The target is a DUF982 domain-containing protein from Afipia. Its site combines a helical face, where nonpolar side chains lie among acidic and basic ones, with a loop rich in valine and arginine near the C-terminus.

Target sequence: MPWNSRFIKPIVPAKGRPIATLKDALDYISALPPSEQSAITQEIADAVEMAARGSGPLRPTEACMVRLVHGPIAIADEAPAEQPVTVRRGRPS

The starting design is a helical minibinder of 84 residues: MTIQELIDFYKFIVSRAEKRGESEESLAGIRFLLETFEIMVREFSAKNDKFSELFEEFIKQVRSGDYEAALRAADKLVKAMENQ

Predicted structure:
């Protein structure tokens, strides 16, 4: 069952039950209050769904969830500008 | 984690970027995914120090925004790692 795919180790939020599977991850994101929902949580939820369908990679999705739950992997407010957003749209060079 | 999983994540990110709107909020979501991707590449590269120049080239092409160049750099990585 792809939704039962387990993370290498459970992600333990400050409040709530451990997040051990892709289903737990989606449940966690879905339970976040509206003030915490954002494009970031939406992209992570989509990555979780893709991994559960077997169409996306599990370990990168786990890393996204760790960053979401445990807060700044790197003080996000201070470092986000290293990558251009992207990507190929409208900039062939 | 495998190198193919990293490459698949990059492809996923680009697919999301092609579908997103251009609002600052939508950009933040894609930026988060790319930051996660680069962290993972660095961790993977640290465990595969022999290929560090190829990993740096991969990151360079990802940052350039040129999808085909990034995929060519990724293919070089895959082939080099298969030949060891």
């Amino acid at each position: 069952m792809p939704w039962n795919s387990r993370f290498i180790k459970p992600i333990v939020p400050a409040k709530g039950r451990p997040i051990a599977t892709l289903k737990d991850a989606l449940d966690y994101i879905s339970a976040l209050p509206p003030s915490e929902q954002s494009a970031i949580t939406q992209e992570i939820a989509d990555a979780v769904e893709m991994a559960a369908r077997g169409s996306g990679p599990l370990r990168p999705t786990e890393a996204c969830m760790v960053r979401l739950v445990h807060g700044p992997i790197a003080i996000a407010d201070e470092a986000p500008a290293e990558q251009p957003v992207t990507v190929r749209r409208g900039r062939p060079s | 984690m495998t190198i193919q999983e990293l490459i698949d994540f990059y492809k996923f990110i680009v697919s999301r970027a092609e579908k997103r709107g251009e609002s600052e909020e939508s950009l933040a979501g894609i930026r988060f995914l790319l930051e996660t991707f680069e962290i993972m590449v660095r961790e993977f590269s640290a465990k595969n120090d022999k290929f560090s120049e190829l990993f740096e080239e991969f990151i360079k092409q990802v940052r350039s925004g040129d999808y085909e160049a990034a995929l060519r750099a990724a293919d070089k990585l895959v082939k080099a790692m298969e030949n060891q």

All structures and binding outcomes described here come from computation, and none has been measured. Each candidate makes one or two swaps in the parent, meaning the best design so far, and replaces it only if predicted to bind better. Swaps always refer to binder residues.

## Positions 1 and 33

Does Met1Tyr+Leu33Phe improve recognition of the target? No, predicted recognition worsens.

The binder's Met1 rests against target Arg59, whereas tyrosine finds no lasting partner. In binder helix 2, phenylalanine keeps Leu33's contact with target Glu43 and adds Ile44 and Cys64, and the pose shifts. Either swap could be responsible, but added contacts evidently do not guarantee a better design.

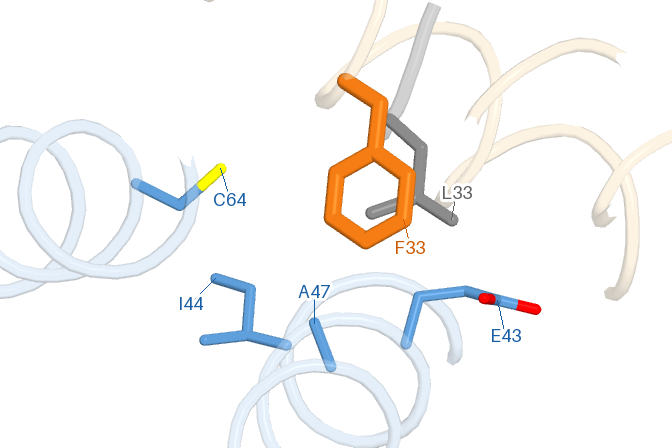
Leu33Phe, with the old side chain in gray, the new one in orange, and target Glu43, Ile44, Ala47 and Cys64 in blue. In every panel, a dashed line is a polar contact in that particular model; the text follows the consensus of the predictions, so the two can differ.

## Positions 17 and 67

How is binding affected by Ala17Ile+Tyr67Asp? In the prediction, it isn't, really.

Ala17 in binder helix 1 lies against target Val87, a contact the larger isoleucine does not keep. Position 67 in helix 4 has no steady partner before or after. The binder moves and its Met1 leaves target Arg59, which suggests that both lost contacts are dispensable. The parent stays.

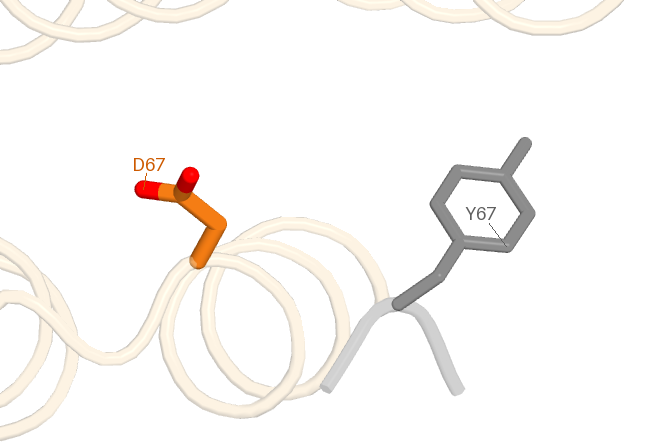
Tyr67Asp, with the old binder laid onto the new pose and no target residue near enough to draw.

## Position 32

Does Phe32Met impair binding to the target? Yes, modelled binding is impaired.

Phe32 in binder helix 2 nestles among target Ile40, Ile44, Cys64 and Arg67. Methionine keeps Ile40 and Arg67, including the backbone hydrogen bond to the latter, but loses Ile44 and Cys64. A slim, flexible chain probably fills this nonpolar space less well than a broad ring.

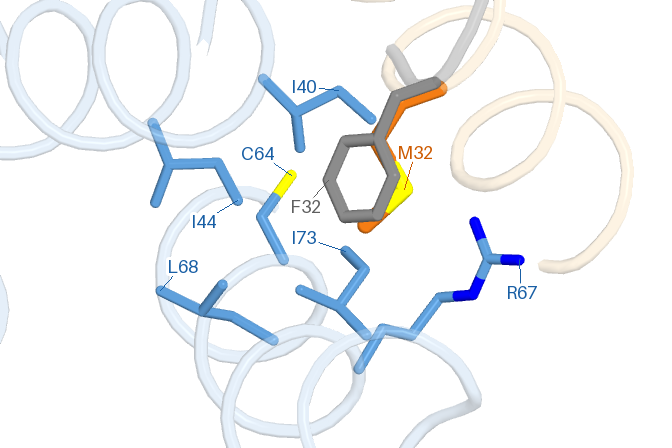
Phe32Met among target Ile40, Ile44, Cys64, Arg67, Leu68 and Ile73.

## Position 67

Does the Tyr67Glu candidate gain or lose affinity compared with the parent? Neither; predicted affinity is conserved.

The pose shifts, but neither residue holds on to the target from this spot in helix 4. As with aspartate earlier, an acid here seems to offer nothing, and the swap is left behind.

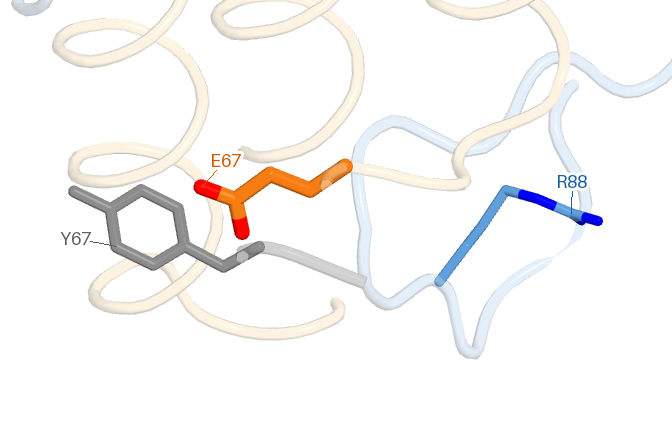
Tyr67Glu shown with target Arg88.

## Positions 30 and 36

Following Ile30Lys+Thr36Val, how does the binder compare with the parent? It is predicted to bind worse.

Both swaps lie in helix 2. Ile30 grazes target Glu43, and lysine makes no stable contact. Valine preserves Thr36's packing against target Ala63, Cys64 and Arg67 but has no hydroxyl to hydrogen-bond with Arg67. The pose shifts, and binder Phe32 also loses its backbone bond to that arginine. These lost bonds may explain the decline, though the two swaps cannot be separated.

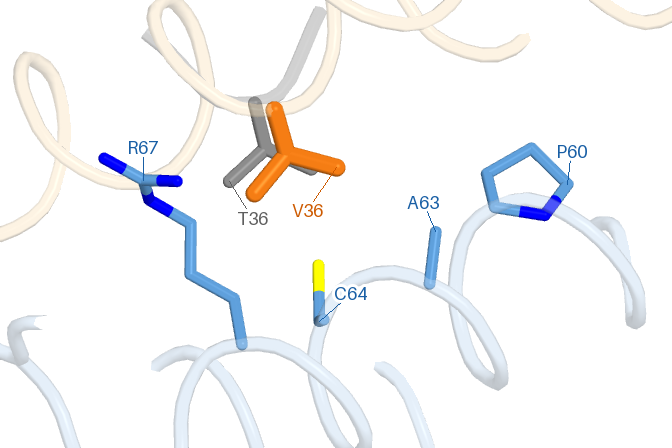
Thr36Val beside target Pro60, Ala63, Cys64 and Arg67.

## Positions 5 and 32

Would you expect Glu5Ile+Phe32Ala to keep, gain or lose binding? It is likely to lose binding, according to the prediction.

In binder helix 1, isoleucine turns Glu5's glancing contact into packing against target Arg59 and Pro60. Alanine at 32 touches target Ile40 and Ala76 but gives up Ile44, Cys64 and Arg67, and other contacts rearrange as the binder moves. Removing the ring is a plausible cause, given how methionine fares there.

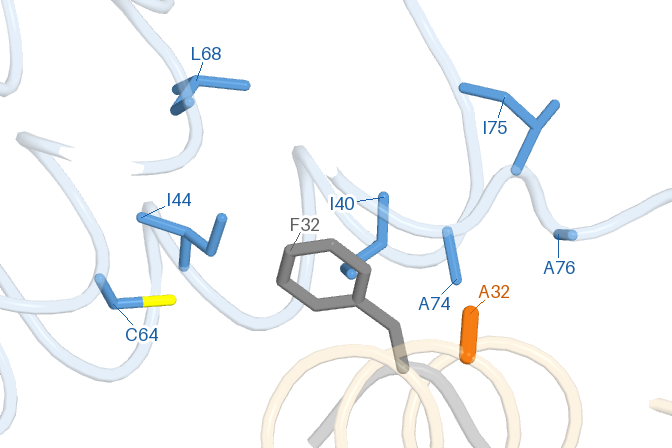
Phe32Ala with target residues including Ile40, Ile44, Cys64 and Ala76.

## Position 28

Does Ala28Ile improve recognition of the target? Yes, computed recognition improves.

Ala28 in binder helix 2 scarcely reaches target Ile40, while isoleucine settles against it, probably burying more nonpolar surface. Contacts also appear along the target's C-terminal loop: binder Val14 meets target Val87, binder Glu22 meets target Thr86, and binder Glu18 forms a salt bridge with target Arg89. This candidate becomes the parent.

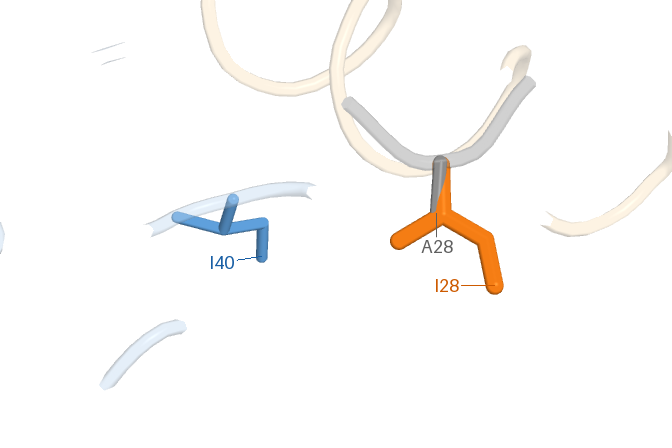
Ala28Ile next to target Ile40.

## Position 68

How is binding affected by Glu68Ile? Negatively, in the prediction.

Glu68 in binder helix 4 brushes target Arg88, and isoleucine loses that touch. The pose changes, parting binder Val14 and Glu18 from target Val87 and Arg89. A negative charge may help attract this basic loop, though so faint a contact is thin evidence.

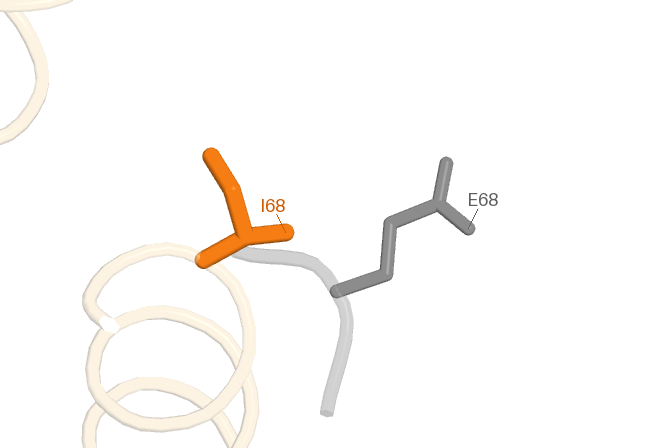
Glu68Ile, with the old binder superposed on the new pose and no target residue within drawing range.

## Positions 9 and 31

Does Phe9Met+Arg31Lys impair binding? Yes, predicted binding is severely impaired.

Phe9 in binder helix 1 covers target Pro57 and Pro60, and methionine retains only Pro60. Arg31 in helix 2 leans on target Val85, which lysine does not hold. Aromatic rings stack well on prolines, and arginine offers a broader tip than lysine, so either seemingly mild swap could contribute to the large loss.

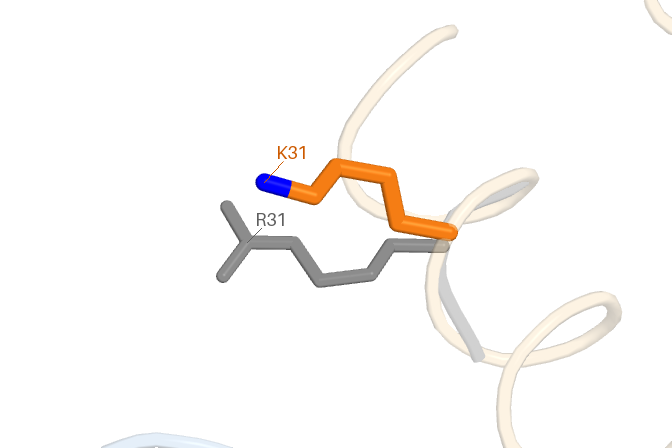
Arg31Lys, with the old binder overlaid on the new pose and no target residue close enough to show.

## Position 36

Does the Thr36Asp candidate gain or lose affinity relative to the parent? It loses a great deal of predicted affinity.

Aspartate trades threonine's hydrogen bond to target Arg67 for a salt bridge and no longer touches target Ala63. Among other changes, binder Phe32 loses target Cys64, and binder Gly65 loses its backbone bond to target Arg88. The likely lesson is that a salt bridge cannot repay the cost of stripping water from a charge in a snug, partly nonpolar spot.

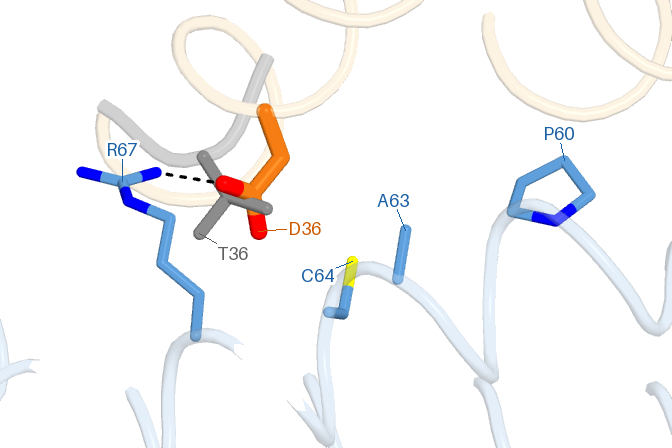
Thr36Asp facing target Pro60, Ala63, Cys64 and Arg67.

## Position 35

Following Glu35Val, how does the binder compare with the parent? It is predicted to bind comparably.

Glu35 in binder helix 2 makes a salt bridge with target Arg67 and touches target Ile75 and Ala79. Valine simply lies against Arg67. The bridge may be worth little, or the new packing may offset its loss. The parent keeps its glutamate.

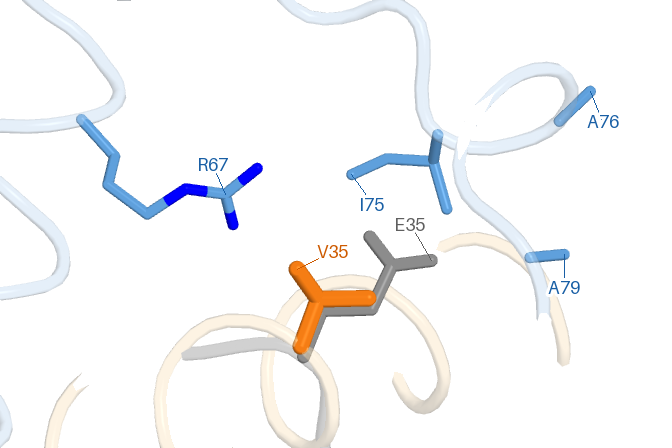
Glu35Val with target Arg67, Ile75, Ala76 and Ala79.

## Position 63

Is Arg63Glu expected to keep, gain or lose binding? It is expected to lose binding.

Arg63 in binder helix 3 only skims target Gln83 and Pro84, and glutamate has no steady partner. As the pose shifts, binder Val14 and Glu18 let go of the target's loop, while new contacts include a salt bridge from binder Glu43 to target Arg59. The charge reversal may act indirectly, since the local contacts explain little.

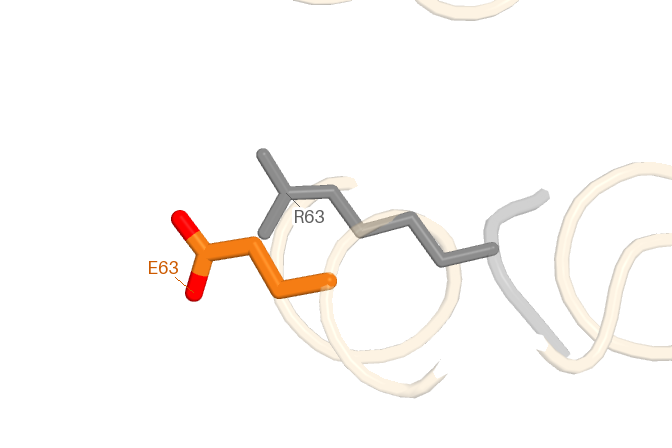
Arg63Glu, with the old binder placed on the new pose and no target residue near enough to appear.

## Positions 30 and 72

Does Ile30Lys+Arg72Glu confer better recognition of the target? No, modelled recognition worsens.

Lysine loses Ile30's faint contacts with target Glu43 and Val85, and position 72 in binder helix 4 has no lasting contact either way. The binder shifts, again separating its Val14 and Glu18 from the target's loop. Both candidates carrying Ile30Lys fare worse, which casts suspicion on it, but neither tests it alone.

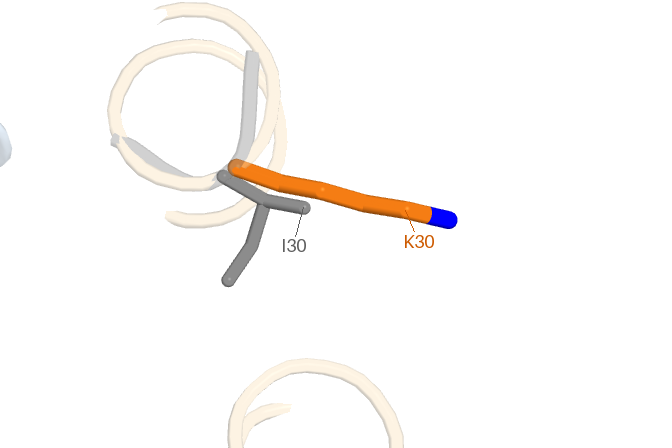
Ile30Lys, with the old binder laid over the new pose and no target residue in drawing range.

## Positions 5 and 40

How is binding affected by Glu5Asp+Met40Leu? Positively, the prediction says.

Binder Glu5 hardly reaches target Pro60, whereas the shorter aspartate sits against target Pro57. In helix 2, leucine keeps Met40's partners, target Pro60 and Ala63, and may fit them with less flexibility to give up. Binder Asp8, Phe9 and Phe12 gain contacts with target Pro57, Cys64 and Asp46, respectively. Neither swap can take the credit alone, and both pass into the new parent.

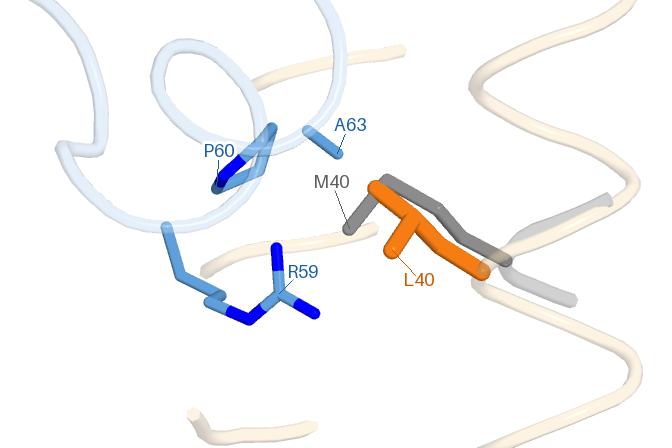
Met40Leu beside target Arg59, Pro60 and Ala63.

## Position 18

Does Glu18Lys impair binding to the target? No; predicted binding is left intact.

Reversing this charge in binder helix 1 removes the salt bridge with target Arg89. The pose shifts, and contacts with target Val85 and Val87 go too. These loop contacts therefore seem to count for little, and their loss may not be what sets earlier candidates back. The parent is unchanged.

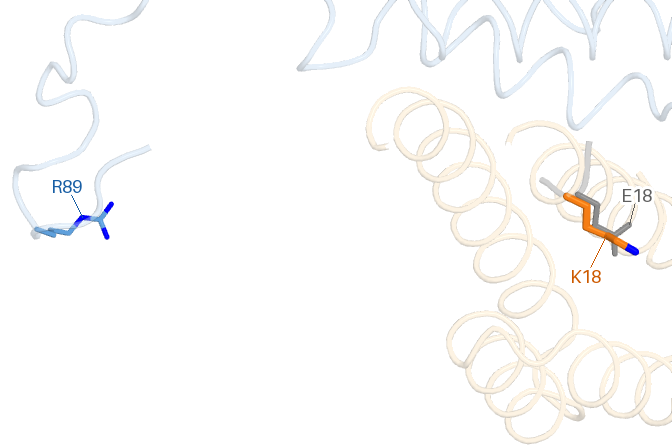
Glu18Lys shown with target Arg89.

## Position 66

Does the Asp66Asn candidate gain or lose affinity against the parent? Neither; computed affinity is conserved.

In this binder loop, aspartate grazes target Arg88, and the neutral asparagine grazes target Val87 instead. Binder Val14, Leu27 and Arg31 lose their hold on the target's loop valines, again without evident cost. The swap is not carried forward.

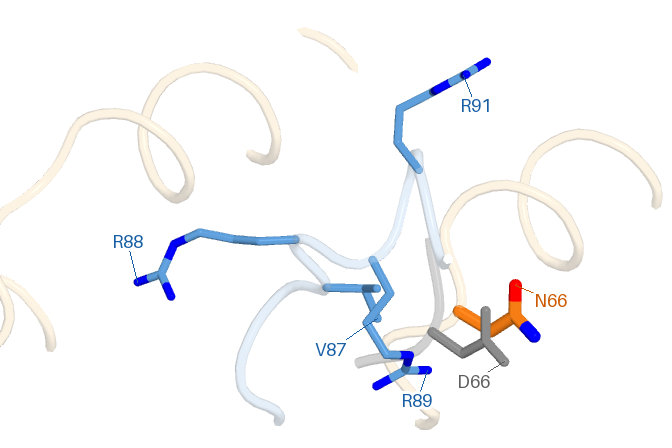
Asp66Asn near target Val87, Arg88, Arg89 and Arg91.

## Position 40

Following Leu40Val, how does the binder compare with the parent? It is predicted to bind far worse.

Leucine fits against target Pro60 and Ala63, but valine, one carbon smaller, only just reaches them. Binder Asp8 also loses target Pro57. Since methionine and leucine both span this gap, the position appears to need length as well as nonpolar character. Valine's lower preference for helices may add to the cost.

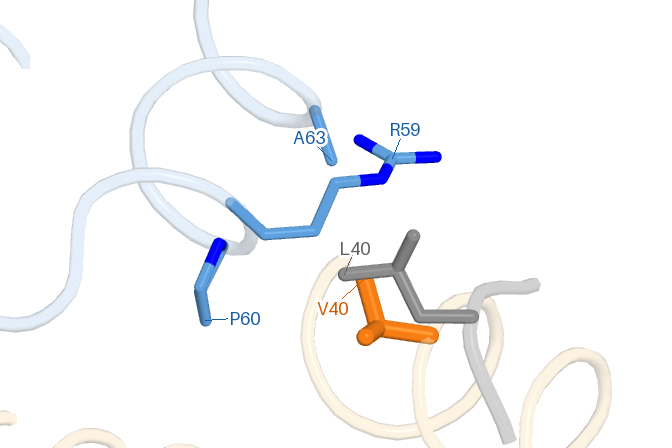
Leu40Val opposite target Arg59, Pro60 and Ala63.

## Position 16

Would you expect Arg16Gln to keep, gain or lose binding? The prediction is a gain in binding.

Arg16 in binder helix 1 forms salt bridges with target Glu43 and Asp46, and glutamine hydrogen-bonds to both. Meanwhile, binder Lys19 gains a salt bridge with target Asp46, and binder Arg20 comes to rest on target Gln42. The smaller, neutral side chain may satisfy the acids while letting its basic neighbours approach. This candidate becomes the parent.

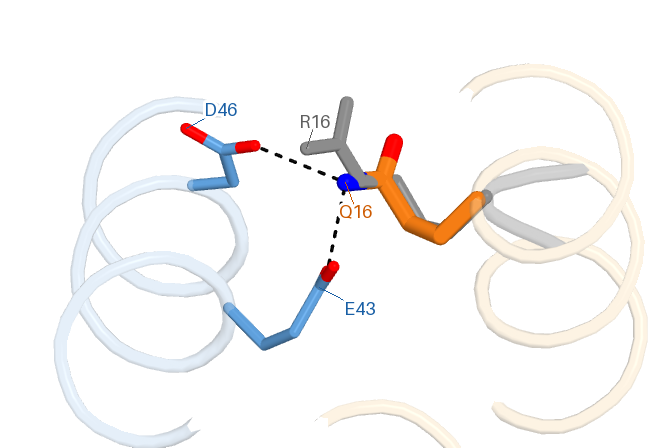
Arg16Gln with target Glu43 and Asp46.

## Position 63 again

Does Arg63Lys improve recognition of the target? No; predicted recognition is unaffected.

In this parent, Arg63 has no steady contact, and lysine merely brushes target Gln83. Set beside the poorer result for glutamate, this suggests that the charge here matters more than the shape. The parent is retained.

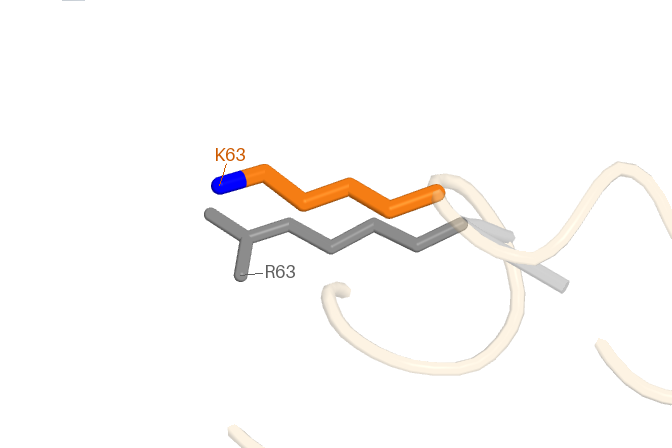
Arg63Lys, with no target residue close enough to draw.

## What the target wants

The best design is the Arg16Gln candidate, which carries Glu5Asp+Arg16Gln+Ala28Ile+Met40Leu. It is predicted to bind far better than the starting design, and its interface is modelled with confidence.

Final sequence: MTIQDLIDFYKFIVSQAEKRGESEESLIGIRFLLETFEILVREFSAKNDKFSELFEEFIKQVRSGDYEAALRAADKLVKAMENQ

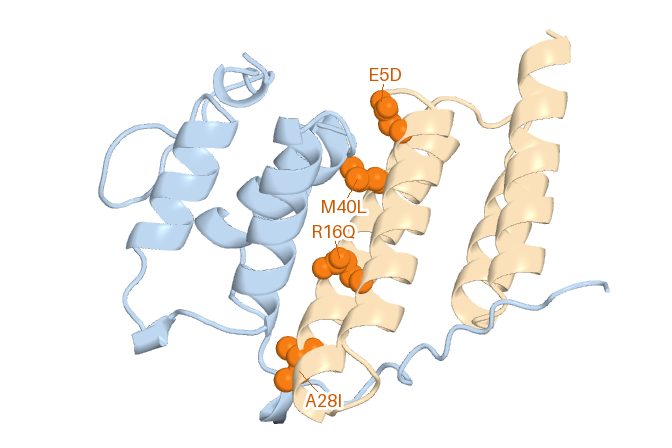
The whole final complex, with the target in pale blue, the binder in pale orange and the side chains that differ from the start as orange spheres.

The predictions favor close nonpolar packing from binder helices 1 and 2 onto the target's helical face. That means an aromatic ring at binder position 32 for target Ile40, Ile44 and Cys64, isoleucine at 28 for target Ile40, and a side chain with leucine's reach at 40 for target Pro60 and Ala63. Binder Phe9 and Asp5 suit the region around the target's Pro57 and Pro60, although the evidence for each comes from paired swaps.

Among polar contacts, they favor neutral hydrogen bonding: threonine at binder position 36 for target Arg67, and glutamine at 16 for target Glu43 and Asp46, with binder Lys19 and Arg20 supplying positive charge nearby. The salt bridges from binder positions 18 and 35 appear replaceable, as does packing against the target's loop valines.

The predictions weigh most heavily against aspartate at binder position 36, valine at 40 and the pair Phe9Met+Arg31Lys. They also discourage removing the ring at 32, reversing the charge at 63, putting isoleucine at 68 and, less certainly, putting lysine at 30.